Student: How does a binder grip a site where oily side chains lie among positively charged lysines? The target is a DUF192 domain-containing protein: MMKKLFILFSLLLLTGCTQKSQVSIKNHAFDVEIASNTAERAKGLMFRKSLDEDKGMLFIFPKQEKHSFWMKNTYIPLDIIWINEAKEIVYIQKNAQPHSGSINPDIEAKYVLEINTGLSDKYNFKLEDKVSLEGI

The starting binder is a nanobody, numbered sequentially: QVQLVESGGGLVQAGGSLRLSCAASGSDSRLFLEGWYRQAPGKERELVAAILLADGVIYYADSVKGRFTISRDNAKNTVYLQMNSLKPEDTAVYYCAADSLVSADEYWGQGTQVTVSS

A model of the two together, with the target as the first chain:
Amino acid sequence: MMKKLFILFSLLLLTGCTQKSQVSIKNHAFDVEIASNTAERAKGLMFRKSLDEDKGMLFIFPKQEKHSFWMKNTYIPLDIIWINEAKEIVYIQKNAQPHSGSINPDIEAKYVLEINTGLSDKYNFKLEDKVSLEGI
Amino acid sequence: QVQLVESGGGLVQAGGSLRLSCAASGSDSRLFLEGWYRQAPGKERELVAAILLADGVIYYADSVKGRFTISRDNAKNTVYLQMNSLKPEDTAVYYCAADSLVSADEYWGQGTQVTVSS
């Protein structure tokens, strides 16, 4: 059962001319847009009206440091997940509301994942959970 | 290191037009977003229109779509808000704002009053 599912997943990755960036946590996969330069990270998900449940945005920073996030001009309520260089969850801001202010965790991270609000609870994501980055 | 100065506000009849200008002085090559916000008495400040400088994407609040137009004159370092078909509910203090690529750096003007009489 698991081997058949893995083969189908691999065939989808190999048969498409589209390279997809994917973040997986506890067997839940998210197709992500990448924000890896300063302008992309500043824009984030601003002005978006919706985000599919299996989609997200992965912010990639040059160094593992403290990173503040904000919800300015962001209409989608989000769960925001800070991930260290070892690819472990180090902080989760659940239910960040549209237009809310800065979120300033006192922890260092290399990556930040934004997904729809409520999914961290639904999928039981916790600190120290391993994160897999595919196609990144 | 950027100062924003709004002009063009005033009193106008419903159905009329005003053009707001926001002149920027100084420089910050890291500017990312420029826009107009408004705050009516007793309400929270809301985004009216914005330009993302990196890709030129323009956003409007639903309440102003089709009536307001944001534009930029790069040579003059000036952002405009053309406001047509004005309604009394457009009455507010209008603020020009610019966001830097560094999220801690926001620039705000002092505001210009727009009053729309019936």
């Amino acid at each position: 059962m698991m081997k058949k599912l893995f083969i189908l997943f691999s065939l989808l990755l190999l048969t498409g001319c589209t390279q997809k960036s994917q973040v997986s946590i506890k067997n839940h996969a998210f197709d992500v847009e990448i924000a890896s330069n300063t302008a992309e990270r500043a824009k984030g998900l601003m002005f978006r009206k919706s985000l599919d449940e299996d989609k997200g945005m992965l912010f990639i920073f040059p160094k593992q440091e403290k990173h503040s996030f904000w919800m300015k001009n962001t209409y989608i309520p989000l769960d925001i997940i800070w991930i260290n260089e070892a690819k472990e969850i180090v902080y989760i801001q659940k239910n960040a509301q549209p237009h809310s202010g800065s979120i300033n965790p006192d922890i260092e991270a290399k990556y930040v994942l934004e997904i729809n609000t409520g999914l961290s609870d639904k999928y039981n994501f916790k600190l120290e959970d391993k994160v897999s980055l595919e196609g990144i | 290191q950027v100062q924003l100065v709004e002009s063009g506000g005033g009193l106008v009849q419903a159905g009329g037009s005003l053009r707001l200008s926001c002149a920027a002085s100084g420089s910050d090559s890291r500017l990312f977003l420029e826009g107009w916000y408004r705050q009516a008495p007793g309400k929270e400040r809301e985004l009216v229109a914005a330009i993302l400088l990196a890709d030129g994407v323009i956003y409007y609040a639903d309440s102003v779509k089709g009536r307001f137009t944001i534009s930029r004159d790069n040579a003059k370092n000036t952002v405009y808000l053309q406001m047509n078909s004005l309604k009394p509910e457009d009455t507010a203090v209008y603020y020009c704002a610019a966001d830097s690529l560094v999220s801690a750096d926001e620039y705000w003007g002092q505001g210009t009053q727009v009053t729309v009489s019936s």

Tutor: It has to cover the oily surfaces while accommodating the charges. Every structure and outcome here is a computer's prediction, with no laboratory measurement behind it. Each variant makes replacements in the baseline, the best nanobody so far.

Student: In the binder, CDR1's Phe32 rests on target Ala42 and Met46, while CDR3's Asp99 pairs with target Lys72 and Ser103 touches Trp70. How does F32K+D99Y+S103N compare with the start?

Tutor: Its predicted affinity falls short, and its placement is uncertain. Lysine may be unwelcome on that oily patch, but any of the replacements could be responsible.

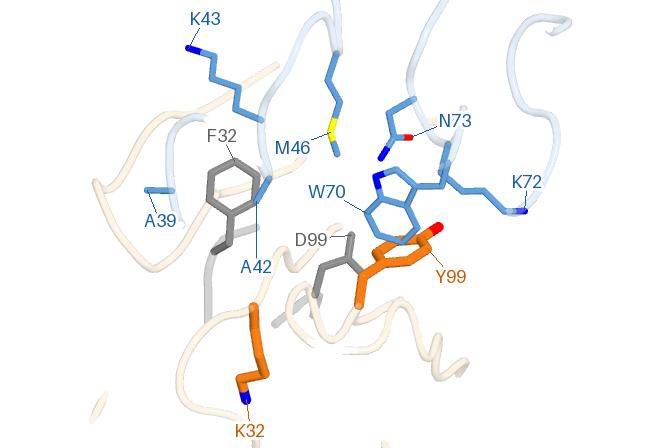
D99Y and F32K near target Ala42, Met46 and Lys72, with old side chains gray, new ones orange and target residues blue. Dashes in these pictures mark polar contacts in a single prediction; the text goes by what most predictions agree on, which may be fewer bonds.

Student: Tyr59, in CDR2, lies against target Phe47. Does Y59R weaken the interaction?

Tutor: Yes, in the prediction, and no reliable pose emerges. Arginine probably covers Phe47 less well than a ring, and brings positive charge to a positive site.

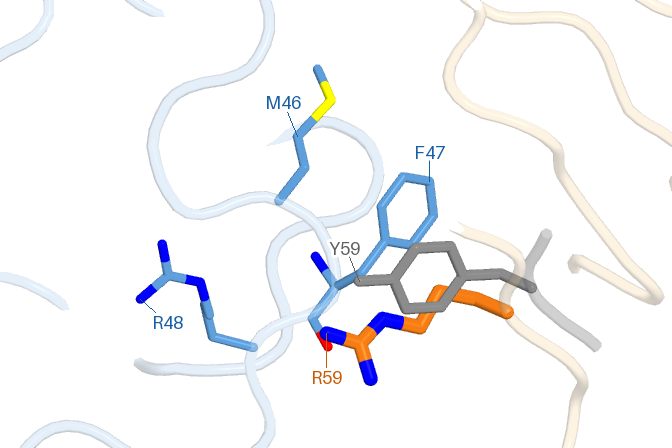
Y59R with target Met46, Phe47 and Arg48.

Student: Val57, also in CDR2, has no lasting contact. Does V57D bind less or more avidly?

Tutor: More avidly, as modelled, so it becomes the baseline. Asp57 forms a salt bridge with target Lys43, plausibly putting an idle position to work. Framework Asp62 also pairs with target Lys49.

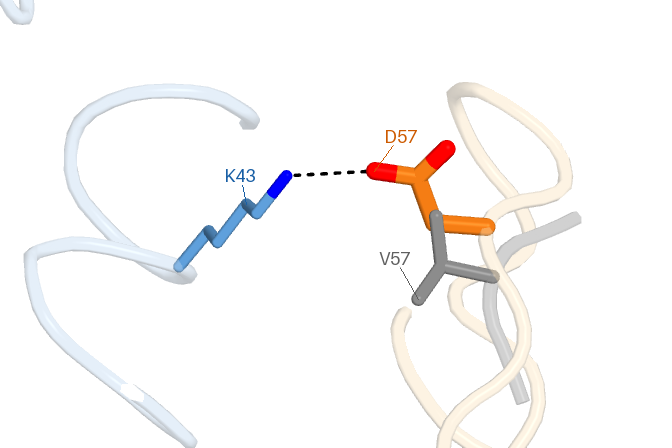
V57D with target Lys43.

Student: CDR2's Leu52 meets target Lys43 and Phe47, and Ser103 now has no steady partner. How does L52F+S103L change binding?

Tutor: It boosts computed binding, and both replacements stay. Phe52 reaches target Met46 as well, while Leu103 finds no steady partner. The larger ring is the likelier cause, though it is not tested alone.

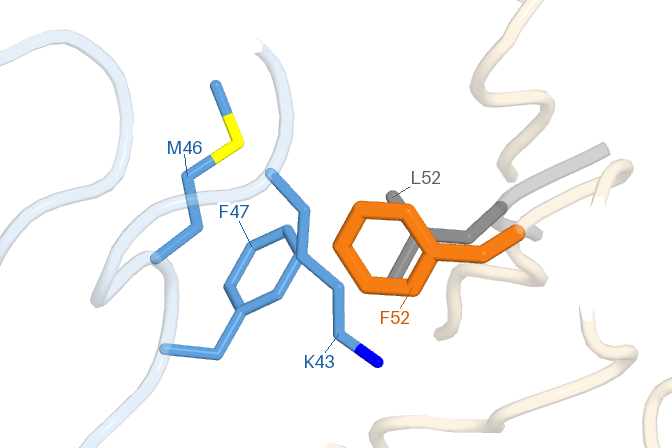
L52F with target Lys43, Met46 and Phe47.

Student: Is F32L+F52L+A54G+Y59I a gain? Binder Phe32 covers target Ala42, Met46 and Trp70; Phe52 covers Lys43, Met46 and Phe47; Ala54 grazes Ala39; and Tyr59 meets Phe47 and Tyr75.

Tutor: No, it is predicted to lose a great deal, with no dependable pose. Removing three rings together may leave too little to cover the oily surface.

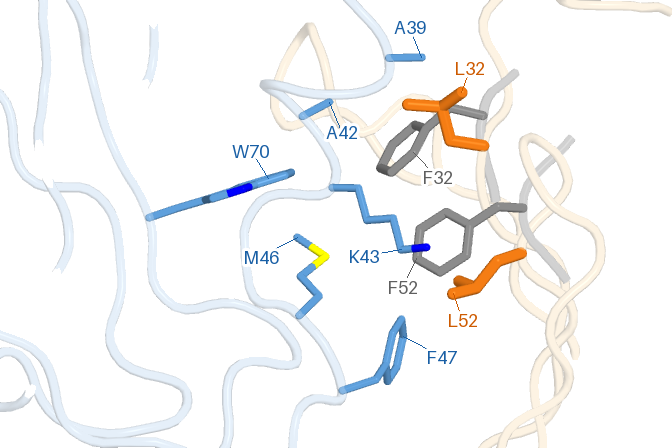
F32L and F52L with target Ala42, Met46, Phe47 and Trp70.

Student: Binder Leu33, in CDR1, shares target Phe47 with Tyr59, Asp99 pairs with target Lys72, and Leu103 lacks a partner. Does L33I+Y59F+D99E+L103K reduce binding?

Tutor: Yes, sharply, in the model. Ile33 and Phe59 still meet Phe47, and Glu99 keeps the salt bridge and adds a hydrogen bond to target Asn73. But the pose shifts, Phe59 misses target Tyr75, and binder Leu101 leaves target Thr38. Those losses may outweigh the new bond.

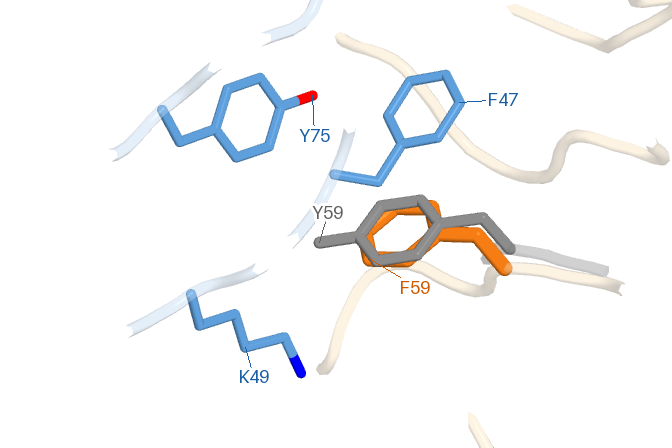
Y59F with target Phe47, Lys49 and Tyr75.

Student: How does D99L+L103G compare, with that same Lys72 salt bridge and unpartnered Leu103 at stake?

Tutor: It trails the baseline in predicted affinity. Leu99 lies against target Trp70 and Lys72, and Gly103 makes no steady contact. The lost charge pair or a floppier loop could be the cause.

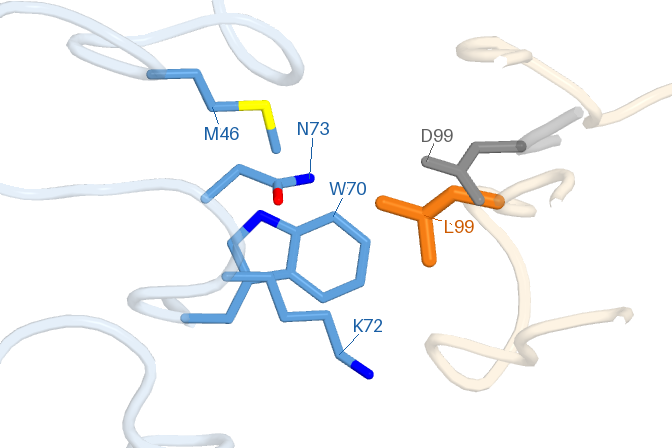
D99L with target Trp70 and Lys72.

Student: Does L33Y+D57W+Y59K+L103F weaken the interaction? Binder Leu33 and Tyr59 touch target Phe47, Asp57 pairs with Lys43, and Leu103 remains free.

Tutor: Yes, the predicted loss is large and the pose unresolved. Removing an acid and adding a lysine probably suits this positive site badly, though the bulky rings may contribute.

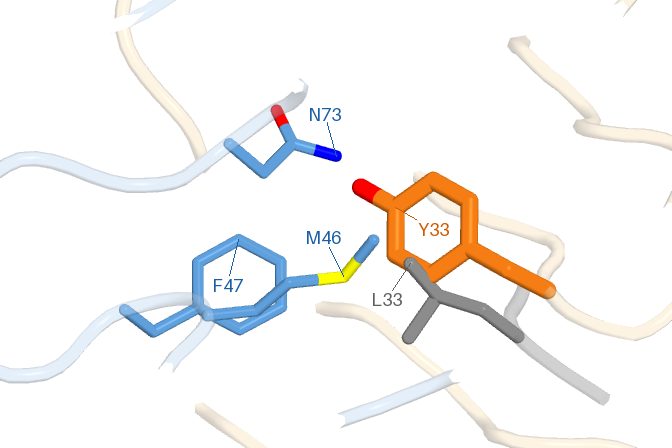
L33Y with target Met46, Phe47 and Asn73.

Student: Binder Phe52 spans target Lys43, Met46 and Phe47, CDR2's Asp55 pairs with Lys43, and CDR3's Glu106 pairs with Lys72. Is F52M+D55Q+E106D less or more avid?

Tutor: Far less avid, as computed, and its position is unclear. It gives up a ring, neutralizes one acid and shortens another, so several supports may fail together.

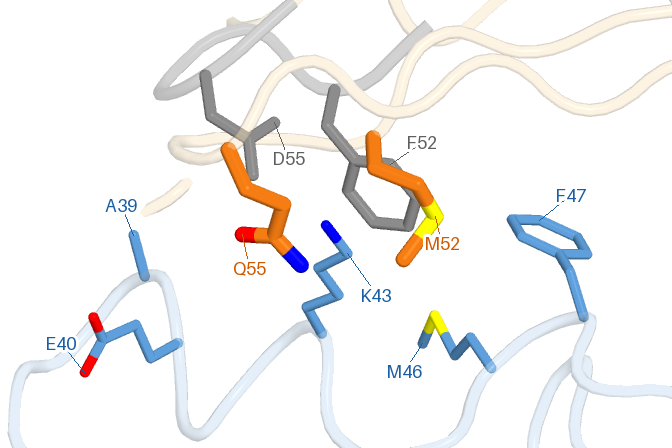
F52M and D55Q, laid onto the baseline's pose, with target Lys43, Met46 and Phe47.

Student: CDR2's Ile58 and CDR3's Ala104 have no regular partners, while Asp99 pairs with target Lys72. What does I58T+D99S+A104E do?

Tutor: It improves predicted binding and becomes the baseline. Thr58 stays unpartnered and Ser99 only brushes Lys72, but Glu104 hydrogen-bonds to target Ser102 and, through its own backbone, to Lys72. Binder Tyr59 gains a hydrogen bond to target Tyr75. These bonds may more than repay the lost salt bridge.

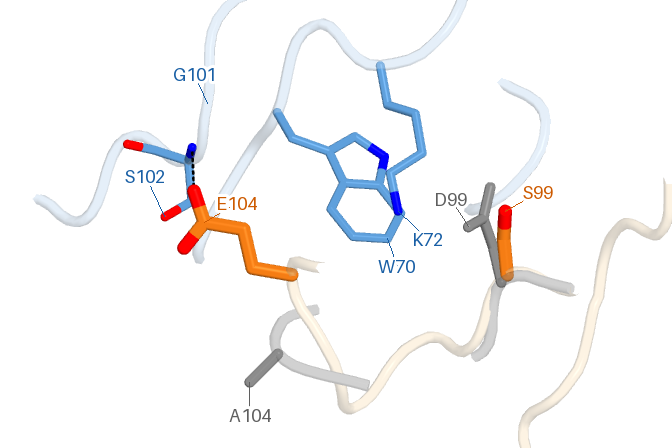
A104E and D99S with target Trp70, Lys72 and Ser102, the old binder laid onto the new pose.

Student: Binder Leu33 still rests on target Phe47. Is L33Y by itself a gain?

Tutor: No, modelled binding drops steeply. Tyr33 keeps Phe47, adds target Met46 and hydrogen-bonds to Asn73, but binder Tyr59 loses target Tyr75 and Leu101 loses Ala42. The ring may fit poorly among its present neighbours, though the contacts don't settle it.

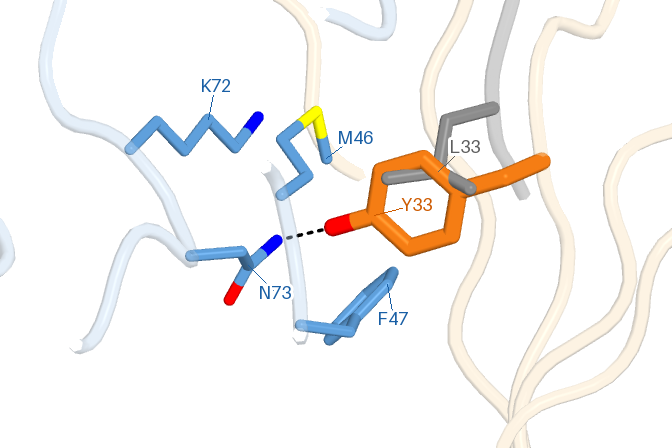
L33Y with target Met46, Phe47 and Asn73.

Student: Does F32L alone reduce binding, given that Phe32 spans target Ala42, Met46 and Trp70?

Tutor: Yes, by the prediction. Of those, Leu32 keeps only Ala42. Binder Leu103 picks up Trp70 and Leu101 moves from Ala42 to Thr38, but in this setting the smaller side chain seems to leave Met46 less well covered.

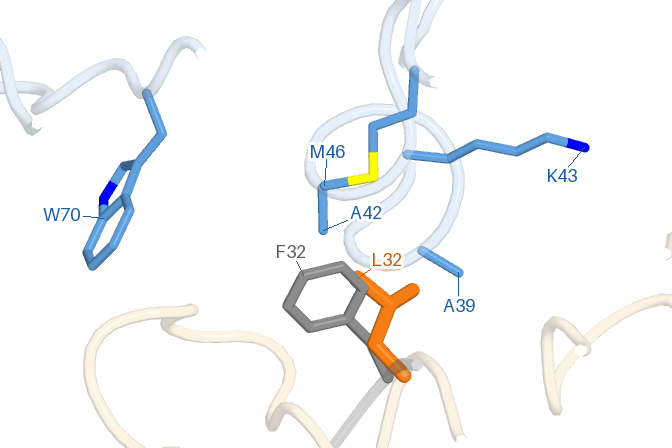
F32L with target Ala42, Met46 and Trp70.

Student: How does F32L+D55E+D57Q compare? Besides that ring, it alters both binder aspartates paired with target Lys43.

Tutor: It falls far below the baseline in expected affinity, without a trustworthy pose. Glutamine has no charge and glutamate a longer reach, which may compound the cost of F32L.

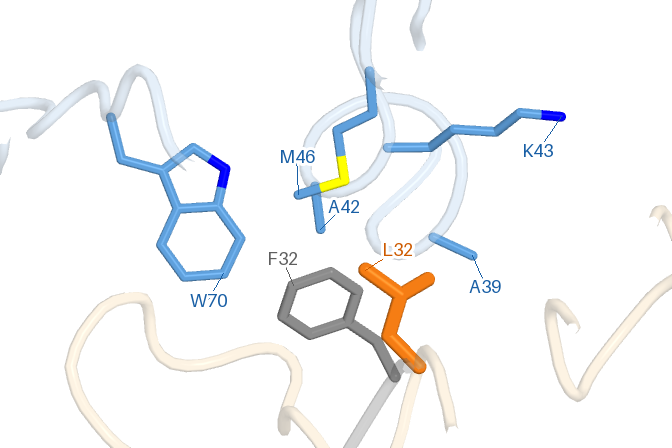
F32L with target Ala42, Lys43, Met46 and Trp70.

Student: Binder Asp57 pairs with target Lys43, Tyr59 holds Phe47 and Tyr75, Ser99 skims Lys72, and CDR3's Leu101 touches Ala42. Does D57N+Y59L+S99K+L101P weaken the interaction?

Tutor: Yes, greatly, in the prediction, and no convincing pose appears. An acid and a ring disappear, lysine may repel Lys72, and proline could distort the loop; their effects can't be separated.

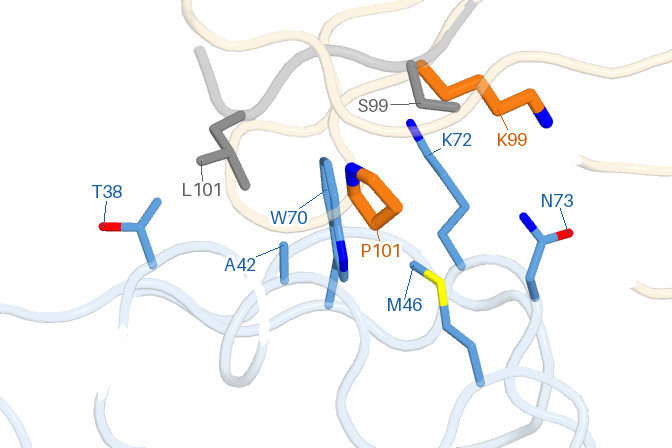
L101P and S99K, laid onto the baseline's pose, with target Ala42 and Lys72.

Student: Is F32V+Y59E+S100I+L103F less or more avid? Binder Phe32 and Tyr59 hold the same patches as before, while CDR3's Ser100 and Leu103 graze target Trp70, the latter also Lys72.

Tutor: Much less avid, as modelled. Val32 keeps only target Ala42, Glu59 keeps Phe47 but loses Tyr75, Ile100 brushes Lys72, and Phe103 has no steady partner. Negative charge apparently cannot make up for the lost rings.

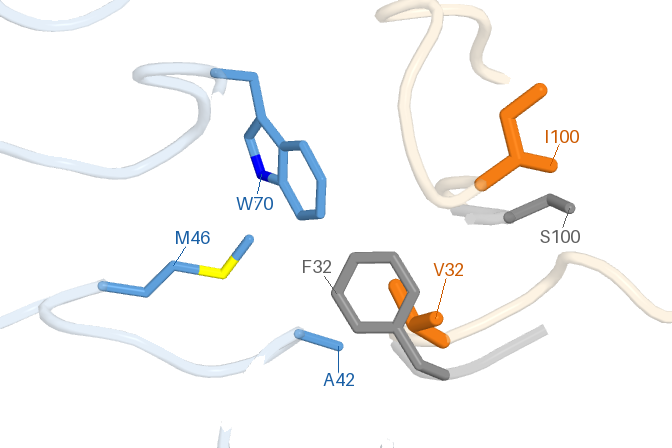
F32V and S100I with target Ala42, Met46 and Trp70.

Student: Binder Asp57 forms its salt bridge with target Lys43. How does D57W change binding?

Tutor: It erodes computed binding. Trp57 settles against target Phe47, but that contact seems worth less than the charge pair, consistent with V57D.

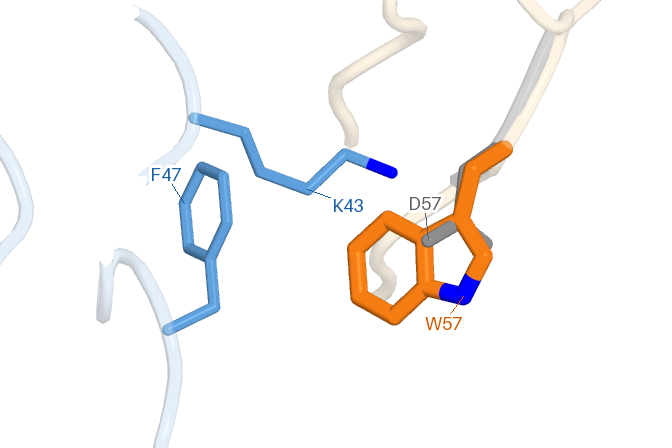
D57W with target Lys43 and Phe47.

Student: Binder Phe32 covers target Ala42, Met46 and Trp70, Leu33 touches Phe47, Ser99 skims Lys72, and CDR3's Val102 has no lasting contact. Is F32L+L33Y+S99L+V102N a gain?

Tutor: Yes, it gains predicted binding and is kept. Leu32 meets target Ala42, Lys43 and Met46, Tyr33 touches Phe47 and hydrogen-bonds to Asn73, Leu99 lies along Lys72, and Asn102 stays unpartnered. Binder Tyr59 trades target Tyr75 for Lys43, while framework Tyr60 and Asp62 add contacts with Lys49. F32L and L33Y each lost alone, so perhaps the smaller residue makes room for the larger, although the CDR3 replacements could also be responsible.

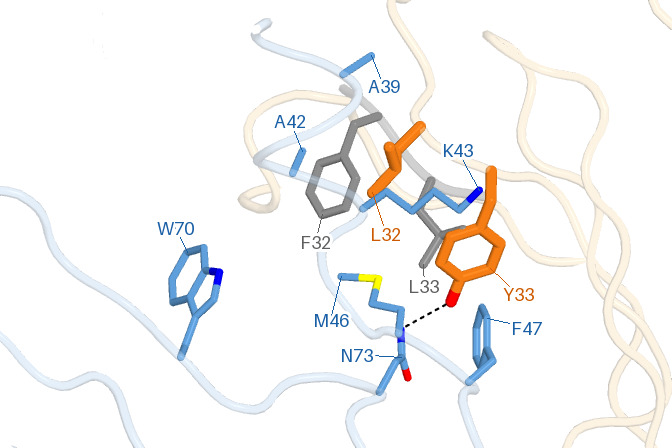
F32L and L33Y with target Ala42, Lys43, Met46, Phe47 and Asn73.

Student: Which design is best overall?

Tutor: That one, predicted to bind far better than the start, with a confidently modelled interface: QVQLVESGGGLVQAGGSLRLSCAASGSDSRLLYEGWYRQAPGKERELVAAIFLADGDTYYADSVKGRFTISRDNAKNTVYLQMNSLKPEDTAVYYCAALSLNLEDEYWGQGTQVTVSS

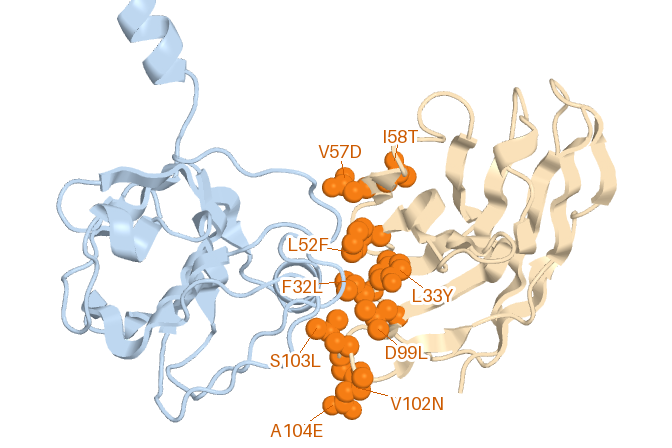
The whole final complex, with the target pale blue, the binder pale orange and side chains that differ from the start as orange spheres.

Student: So what does this target want from a binder?

Tutor: The predictions favor an oily centre ringed by acids. Target Met46 and Phe47 are covered by binder Leu32, Tyr33, Phe52 and Tyr59, with framework Leu47 helping. Keep rings at 52 and 59, since every variant that replaced Phe52 or Tyr59 fared worse, though mostly alongside other changes. Choose 32 and 33 together: phenylalanine followed by leucine, or leucine followed by tyrosine with the accompanying CDR3 replacements.

Around that centre, the models favor binder Asp55 and Asp57 for target Lys43, Asp62 for Lys49, and Glu106 for Lys72; the evidence is cleanest for Asp57. Position 99 need not be acidic, and in the final design binder leucines at 99, 101 and 103 rest on target Lys72, Thr38 and Trp70, respectively. Avoid adding lysine or arginine, removing several rings at once, or trading the Asp57 salt bridge for bulk.